# Mutations in a nanobody directed at a DUF2288 protein

The target was a DUF2288 domain-containing protein from Pseudomonadota, and the binder was a nanobody (VHH).

Target sequence: MDSSQHIEIPTYDKLLGETARVSWAEIERMFAVGRVVEVAEPLDLIDVAQAFADDDKDRVRDWMQAGQVGHLADHNAARWAADNSLELWAVVVSPWVLVQERSKR

Starting nanobody: QWQLVESGGGLVQAGGSLRLSCTASGFAVSNYTMGWYRQTAGNEREWVAFIDSIDFTLYADSVKGRFTISRDNAKNTVYLQMNSLKPEDTAVYYCATDTQRGFIITFYWGQGTPVTVSS

Structure prediction before any mutation:
């Protein structure tokens, strides 16, 4: 294993500073290295990203305790990987990729 | 220049506990995302837990509720408290940090500390 090498993130600039719709293929490598954070649908993805960017520890902790922000669970990752029609939205707040599945309405 | 040194590994019975330590030099652990990974023979390294500069923590599903990552900024040290250990937790545990410039994440690894959980 190359312990001192780097991992490329081909979608990084697309997601830096603004939200974008993504496919699973675009975030799969970041998930494999534990960088994907799931954001529950009732939250505004921009508000969560802003709280991370502002170092708002209390808001982030409260969302985590409520189960609204956290590690993308393996079963959800599998579901996202299996269905490329799902509407996934993402934004980068380094080192995290925040991702939210949105219901079509 | 940047170095990470793990310690605290060893042999423990299933159900037991260990605390791993990772002491950094060349940078302040408070300014970077710090993580623990583990590796079994013939497999890629698996992330275990992260803590970032705002104390946001993430855990892999396999360790959630049993492992706790924490940081002591005064000692420039990150810890992994491992409770309720299982034989499947047997691995070499690595501390890591990374930097990011545009498309590129560069990882910095410690030497690893072996953990064996016997049944």
């Amino acid at each position: 294993m190359d312990s001192s090498q780097h991992i490329e993130i081909p979608t990084y600039d697309k997601l830096l500073g603004e939200t974008a719709r993504v496919s699973w293929a675009e975030i799969e490598r970041m998930f494999a290295v534990g960088r994907v954070v799931e954001v529950a649908e009732p939250l505004d993805l921009i508000d969560v990203a802003q709280a991370f960017a502002d170092d708002d520890k209390d808001r982030v902790r409260d969302w985590m305790q409520a189960g609204q922000v956290g590690h993308l669970a393996d079963h959800n990752a599998a579901r996202w990987a299996a269905d490329n029609s799902l509407e996934l939205w993402a934004v980068v707040v380094s080192p995290w990729v925040l991702v939210q599945e949105r219901s079509k309405r | 220049q940047w170095q990470l040194v793990e310690s605290g590994g060893g042999l423990v019975q299933a159900g037991g506990s260990l605390r791993l330590s990772c002491t950094a030099s060349g940078f302040a652990v408070s300014n970077y995302t710090m993580g623990w990974y583990r590796q079994t023979a013939g497999n890629e390294r698996e992330w275990v837990a992260f803590i970032d500069s705002i104390d946001f923590t993430l855990y892999a599903d396999s360790v959630k509720g049993r492992f706790t990552i924490s940081r002591d900024n005064a000692k420039n040290t990150v810890y992994l408290q491992m409770n309720s250990l299982k034989p499947e937790d047997t691995a070499v545990y690595y501390c890591a940090t990374d930097t990011q410039r545009g498309f590129i994440i560069t990882f910095y690894w410690g030497q690893g500390t072996p953990v064996t959980v016997s049944s």

Residues are numbered sequentially along each chain, not by an antibody convention. All structures and binding outcomes here were computed by a structure prediction model, and none was measured experimentally.

The site included two stretches of the target, M30 to R35 and P95 to W96. In the starting model, the nanobody's second complementarity-determining region (CDR2) gathered around target W96, a strand residue, while CDR1 touched the adjacent loop at P95. CDR3 reached target M30 in a helix and R35 in a loop, and the framework met target V33, G34, H71 and D74. Each trial was built on, and compared with, the best design so far, called the parent.

## Trial 1: L58N

The CDR2 mutation L58N was expected to enhance affinity. Leucine had rested against target G70, H71 and W96. Asparagine kept the contacts with H71 and W96 and added a hydrogen bond to the backbone of target G34, suggesting that an amide suited this partly polar spot. Binder D52 also gained contact with target P95, and binder F103 with target E26. L58N was carried forward.

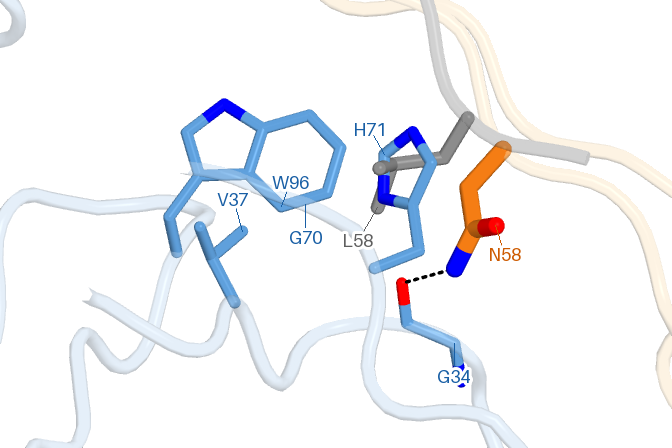
L58N beside target G34, H71 and W96, with the old side chain in gray, the new one in orange and target residues in blue. Each close-up shows one of several predicted models, with close polar atoms joined by dashes; the text goes by what most predictions agree on, which may be fewer bonds.

## Trial 2: F56V

With F56V in CDR2, predicted affinity was essentially unchanged. Phenylalanine had touched target F52, V60, M64 and W96, whereas valine reached only W96. Elsewhere, binder Q100 gained contact with target M30. The ring's broad hydrophobic contact apparently brought little net benefit. The parent was kept.

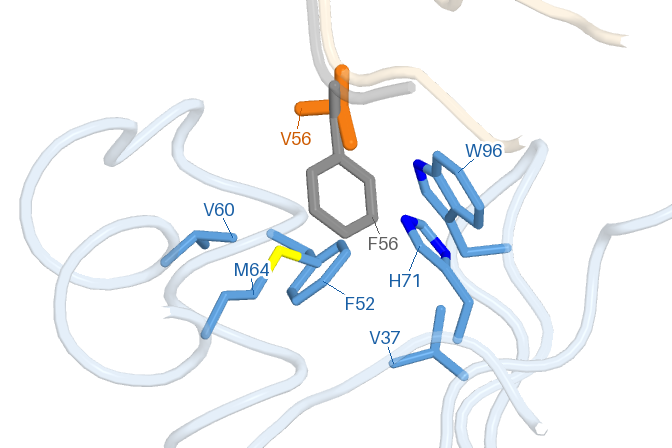
F56V with target F52, V60, M64 and W96.

## Trial 3: F50R

F50R, also in CDR2, made the modelled interaction much weaker. Phenylalanine had lain against target R35, P95 and W96, and the arginine variant could not be placed reliably. A positive charge was probably unwelcome between nonpolar rings and the target's own arginine.

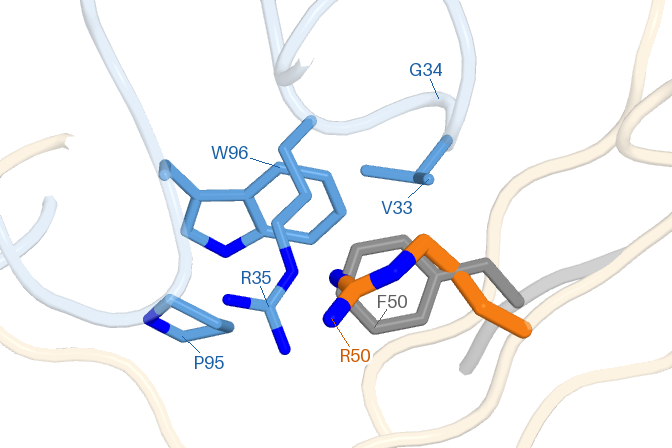
F50R with target R35, P95 and W96.

## Trial 4: D52W

The CDR2 mutation D52W was expected to reduce affinity sharply. Aspartate had contacted target P95 and W96 and formed a hydrogen bond with W96. No dependable binding geometry emerged for the variant. Tryptophan lacks the carboxylate's hydrogen-bond acceptors and may also have been too bulky.

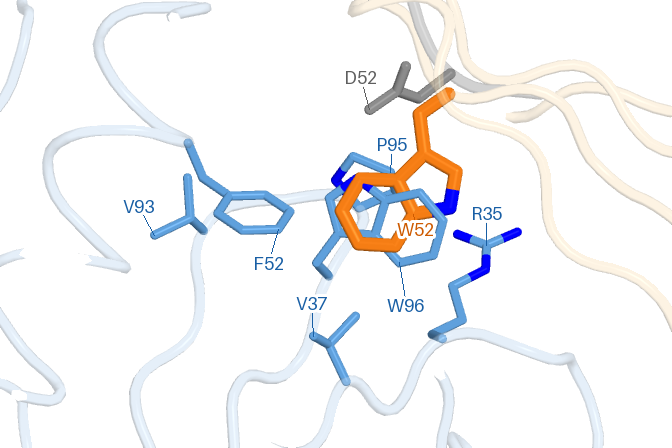
D52W, laid onto the parent's pose, near target R35, P95 and W96.

## Trial 5: D52N+N58D

When D52N+N58D moved a negative charge along CDR2, the modelled interaction became far weaker. In the parent, binder D52 had hydrogen-bonded to target W96, and binder N58 to the backbone of target G34. The variant's placement was uncertain. Aspartate normally cannot donate a hydrogen bond as asparagine does, which may have mattered at position 58, but the two mutations were not tested separately.

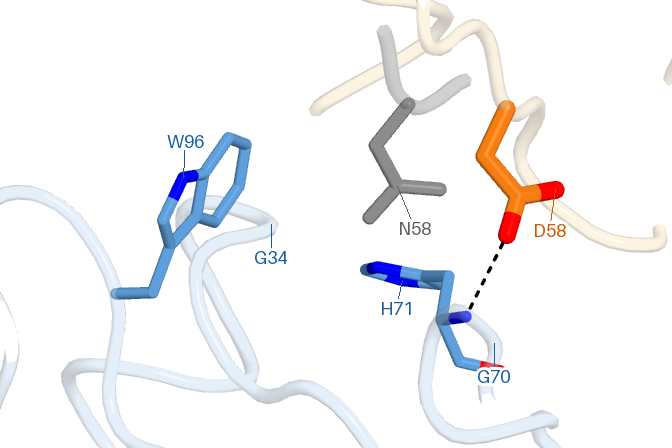
N58D with target G34, G70, H71 and W96.

## Trial 6: D98E+Q100G

A large reduction in affinity was predicted for D98E+Q100G in CDR3. Binder D98 had formed a salt bridge with target R35, while binder Q100 had hydrogen-bonded to that arginine and to the backbone of target P95. The variant gave no trustworthy complex. Glutamate holds its charge farther out and glycine has no side chain to offer, so either could have disrupted this polar network.

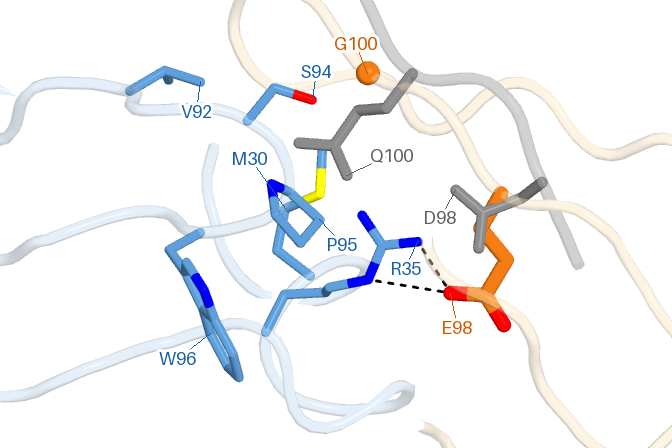
D98E and Q100G with target M30, R35 and P95.

## Trial 7: I54L+D98G

I54L+D98G, spanning CDR2 and CDR3, greatly weakened the modelled interaction. Binder I54 had touched target D55 and K57, and binder D98 had paired with target R35. The new contacts could not be assigned with confidence. Loss of the salt bridge was a plausible cause, although leucine's different branching may have contributed.

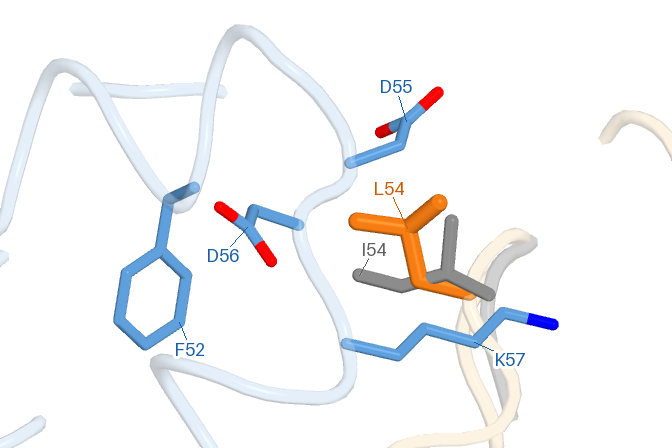
I54L, superimposed on the parent's pose, near target D55 and K57.

## Trial 8: D55N+N58D

The CDR2 pair D55N+N58D was expected to reduce affinity substantially. Binder position 55 made no persistent target contact in either parent or variant. At position 58, aspartate hydrogen-bonded to target H71 but lost asparagine's bond to the target G34 backbone and its contact with W96. Together with trial 5, this cast suspicion on N58D, though neither trial isolated it.

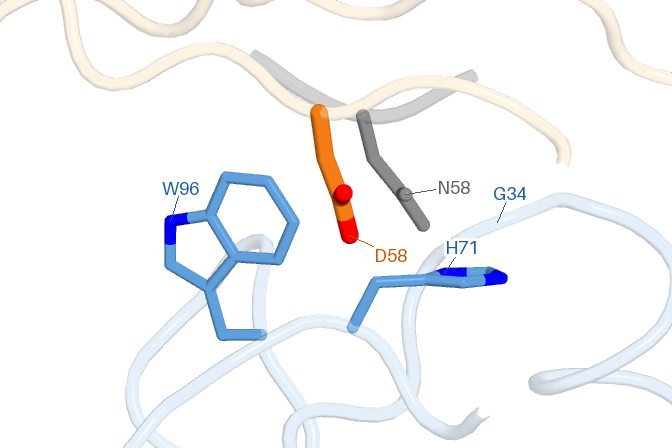
N58D with target G34, H71 and W96.

## Trial 9: D52K

Reversing a CDR2 charge with D52K left the modelled interaction much weaker. The parent's aspartate had sat against target P95 and hydrogen-bonded to W96, but the lysine variant found no well-defined position. As with D52W, the result suggested a need for a short hydrogen-bond acceptor here.

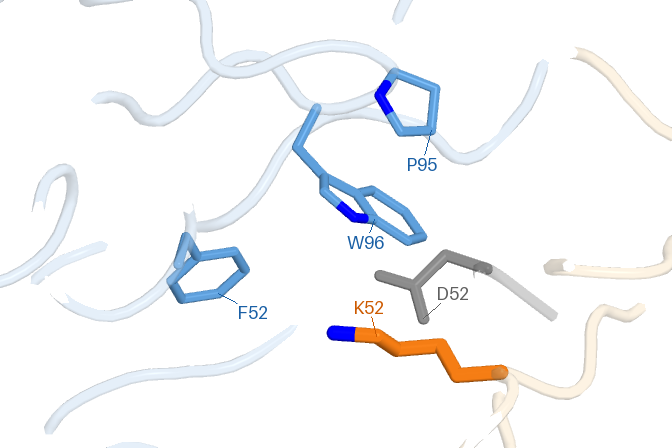
D52K with target F52, P95 and W96.

## Trial 10: D98Y

D98Y in CDR3 was expected to reduce affinity greatly. It removed the carboxylate that had paired with target R35, and the resulting complex was too uncertain to interpret. This single mutation supported a role for the salt bridge, although tyrosine's bulk could also have interfered.

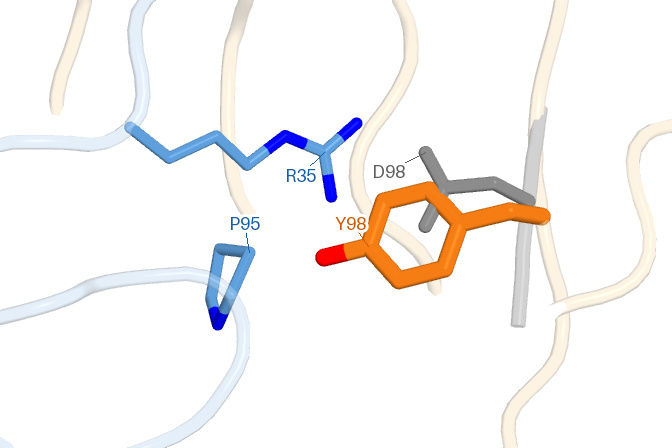
D98Y, laid onto the parent's pose, with target R35 and P95.

## Trial 11: F56S

With F56S in CDR2, the modelled interaction became stronger. Serine only grazed target W96, giving up the ring's contacts with target F52, V60 and M64. Elsewhere, binder Q100 gained contact with target M30, and binder I105 with target R29. Binder D52 no longer lay against target W96, nor binder D61 against target D74, and Q100 lost its hydrogen bond to the target P95 backbone.

These mixed changes did not clearly explain the gain. Since valine had been neutral, serine's smaller size or its polarity may have let the nanobody settle more favorably. F56S joined L58N in the parent.

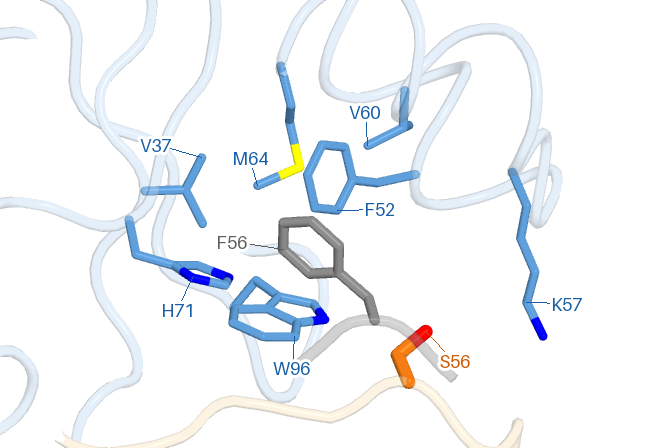
F56S with target F52, V60, M64 and W96.

## Trial 12: F50Y+F103I

Combining CDR2 and CDR3 mutations in F50Y+F103I weakened the modelled interaction severely. Binder F50 had contacted target G34, R35, P95 and W96, while binder F103 had covered a largely hydrophobic patch of target V22, E26, I27, V92 and V97. The variant could not be positioned convincingly. The added hydroxyl may have crowded the first site, or isoleucine may have covered the second poorly.

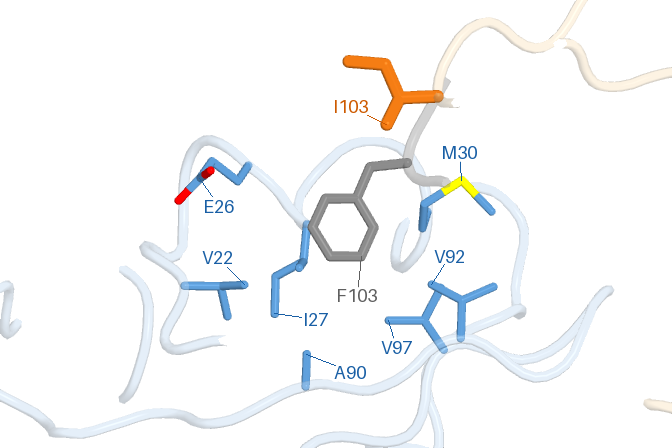
F103I, overlaid on the parent's pose, with target V22, E26, I27, V92 and V97.

## Trial 13: F50M+S53R

The CDR2 pair F50M+S53R was expected to enhance affinity greatly. Methionine kept phenylalanine's contacts with target P95 and W96 but not those with G34 and R35. Neither serine nor arginine at binder position 53 touched the target consistently. Binder T33, D52 and I54 gained contacts with target P95, W96 and K57, respectively, while binder Q100 lost contact with target M30.

A flexible, nonpolar methionine may have allowed its neighbors to fit more closely, but an indirect contribution from S53R could not be excluded. Both mutations were carried forward.

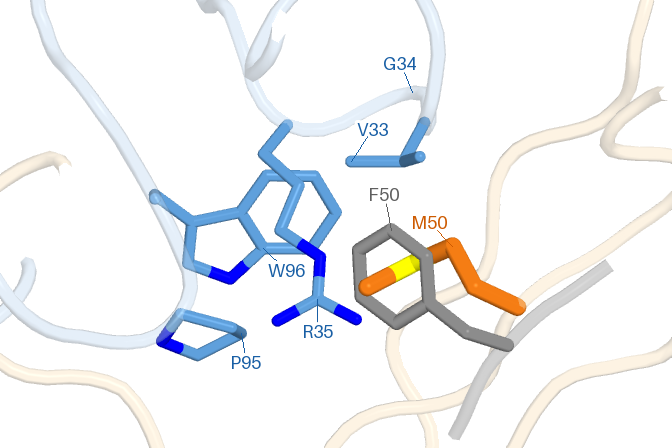
F50M with target G34, R35, P95 and W96.

## Trial 14: A28T+M50F

A28T+M50F made the modelled interaction weaker. Binder position 28, in CDR1, had no lasting target contact before or after. The restored phenylalanine touched target G34, R35 and W96 but not P95. Binder Q100 regained target M30, while binder T33, D52 and D61 lost close contacts with target P95, W96 and D74, respectively. This partial reversal of trial 13 supported a preference for methionine, with the caveat that A28T came with it.

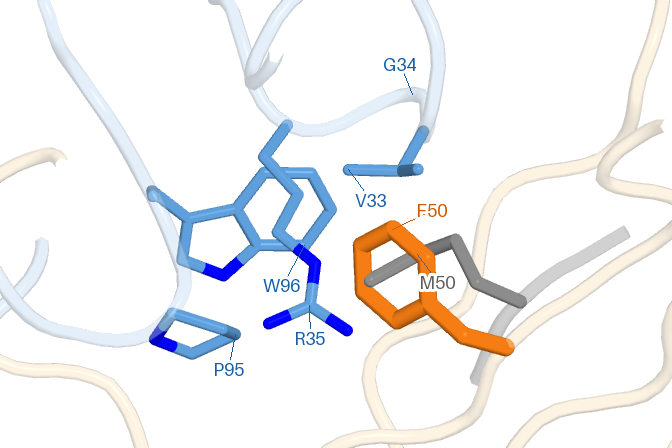
M50F with target G34, R35, P95 and W96.

## Trial 15: Y32W+I105W

For Y32W+I105W, predicted affinity fell steeply. Binder Y32, in CDR1, had made no regular contact with the target, whereas I105, in CDR3, had nestled against target R29, M30 and R35. The variant's binding geometry was unresolved. Crowding at position 105 was a reasonable explanation, although W32 might have disturbed the nanobody's own loops.

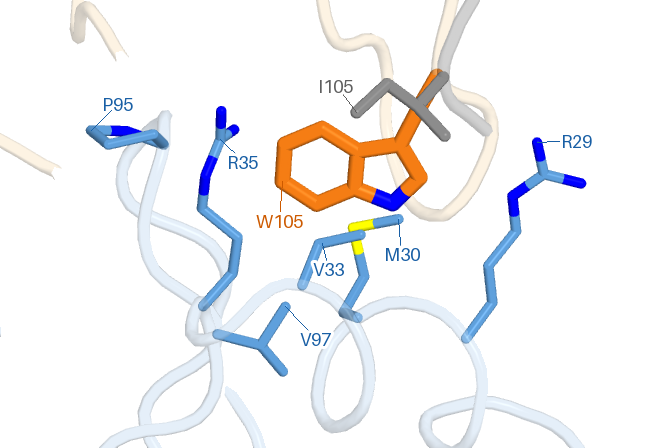
I105W with target R29, M30 and R35.

## Trial 16: F107L

The CDR3 mutation F107L was expected to reduce affinity sharply. Phenylalanine had only brushed target R29, V33 and R35, yet the leucine variant yielded no reliable complex. Such light contacts did not account for the loss. The ring may instead have supported the shape of CDR3.

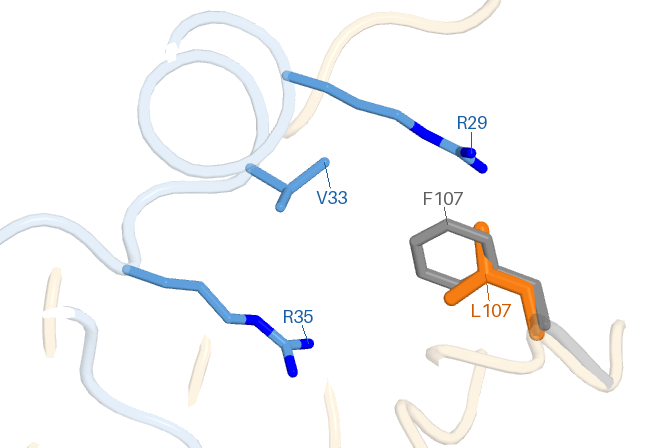
F107L, laid onto the parent's pose, near target R29, V33 and R35.

## Trial 17: I105V

After I105V in CDR3, the modelled interaction was far weaker. Isoleucine had contacted target R29, M30 and R35, while valine kept no stable contact. The nanobody shifted on the target, and binder N58 lost a hydrogen bond that it had made to target H71 in the parent. So large a response to one methylene group suggested that isoleucine's reach helped hold the binding orientation.

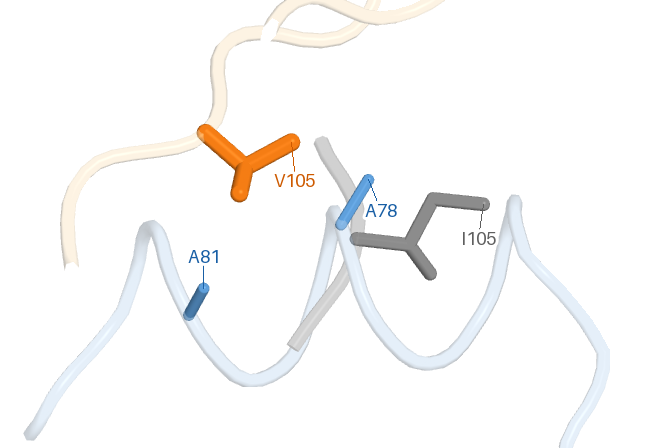
I105V, with the parent laid onto the variant's pose, near target A78 and A81.

## The design with F50M+S53R+F56S+L58N

The best design overall came from trial 13 and carried F50M+S53R+F56S+L58N, all in CDR2. Its modelled interaction was far stronger than that of the starting nanobody, and its interface was predicted with confidence.

Final nanobody: QWQLVESGGGLVQAGGSLRLSCTASGFAVSNYTMGWYRQTAGNEREWVAMIDRIDSTNYADSVKGRFTISRDNAKNTVYLQMNSLKPEDTAVYYCATDTQRGFIITFYWGQGTPVTVSS

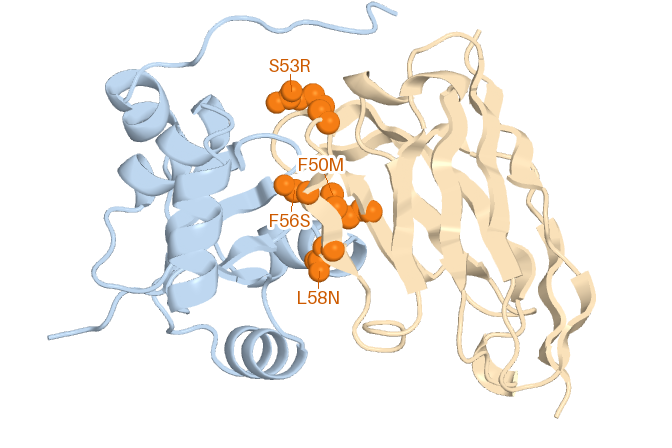
The whole final complex, with the target in pale blue, the binder in pale orange and the side chains changed by F50M+S53R+F56S+L58N as orange spheres.

## What the predictions favored at this site

Around target P95 and W96, the predictions favored modest side chains with well-placed polar groups. Binder position 50 did best with methionine, in designs that also carried R53. Position 52 favored aspartate, hydrogen-bonded to target W96, and position 58 favored asparagine, bonded to target H71 and the G34 backbone. At binder position 56, serine outperformed larger hydrophobic residues despite making little contact. Binder T33, W47, I54 and D61 also lined the interface but were never varied alone.

In CDR3, the favored arrangement held target R35 with an aspartate at 98 and a glutamine at 100. It placed an aromatic F103 on the hydrophobic patch around target I27 and V92, set I105 against target R29 and M30, and retained F107 at the margin.

The predictions argued against arginine at binder position 50, tryptophan or lysine at 52, tyrosine at 98, valine at 105 and leucine at 107. Evidence against aspartate at 58, and against the other changes tested only in pairs, was less direct.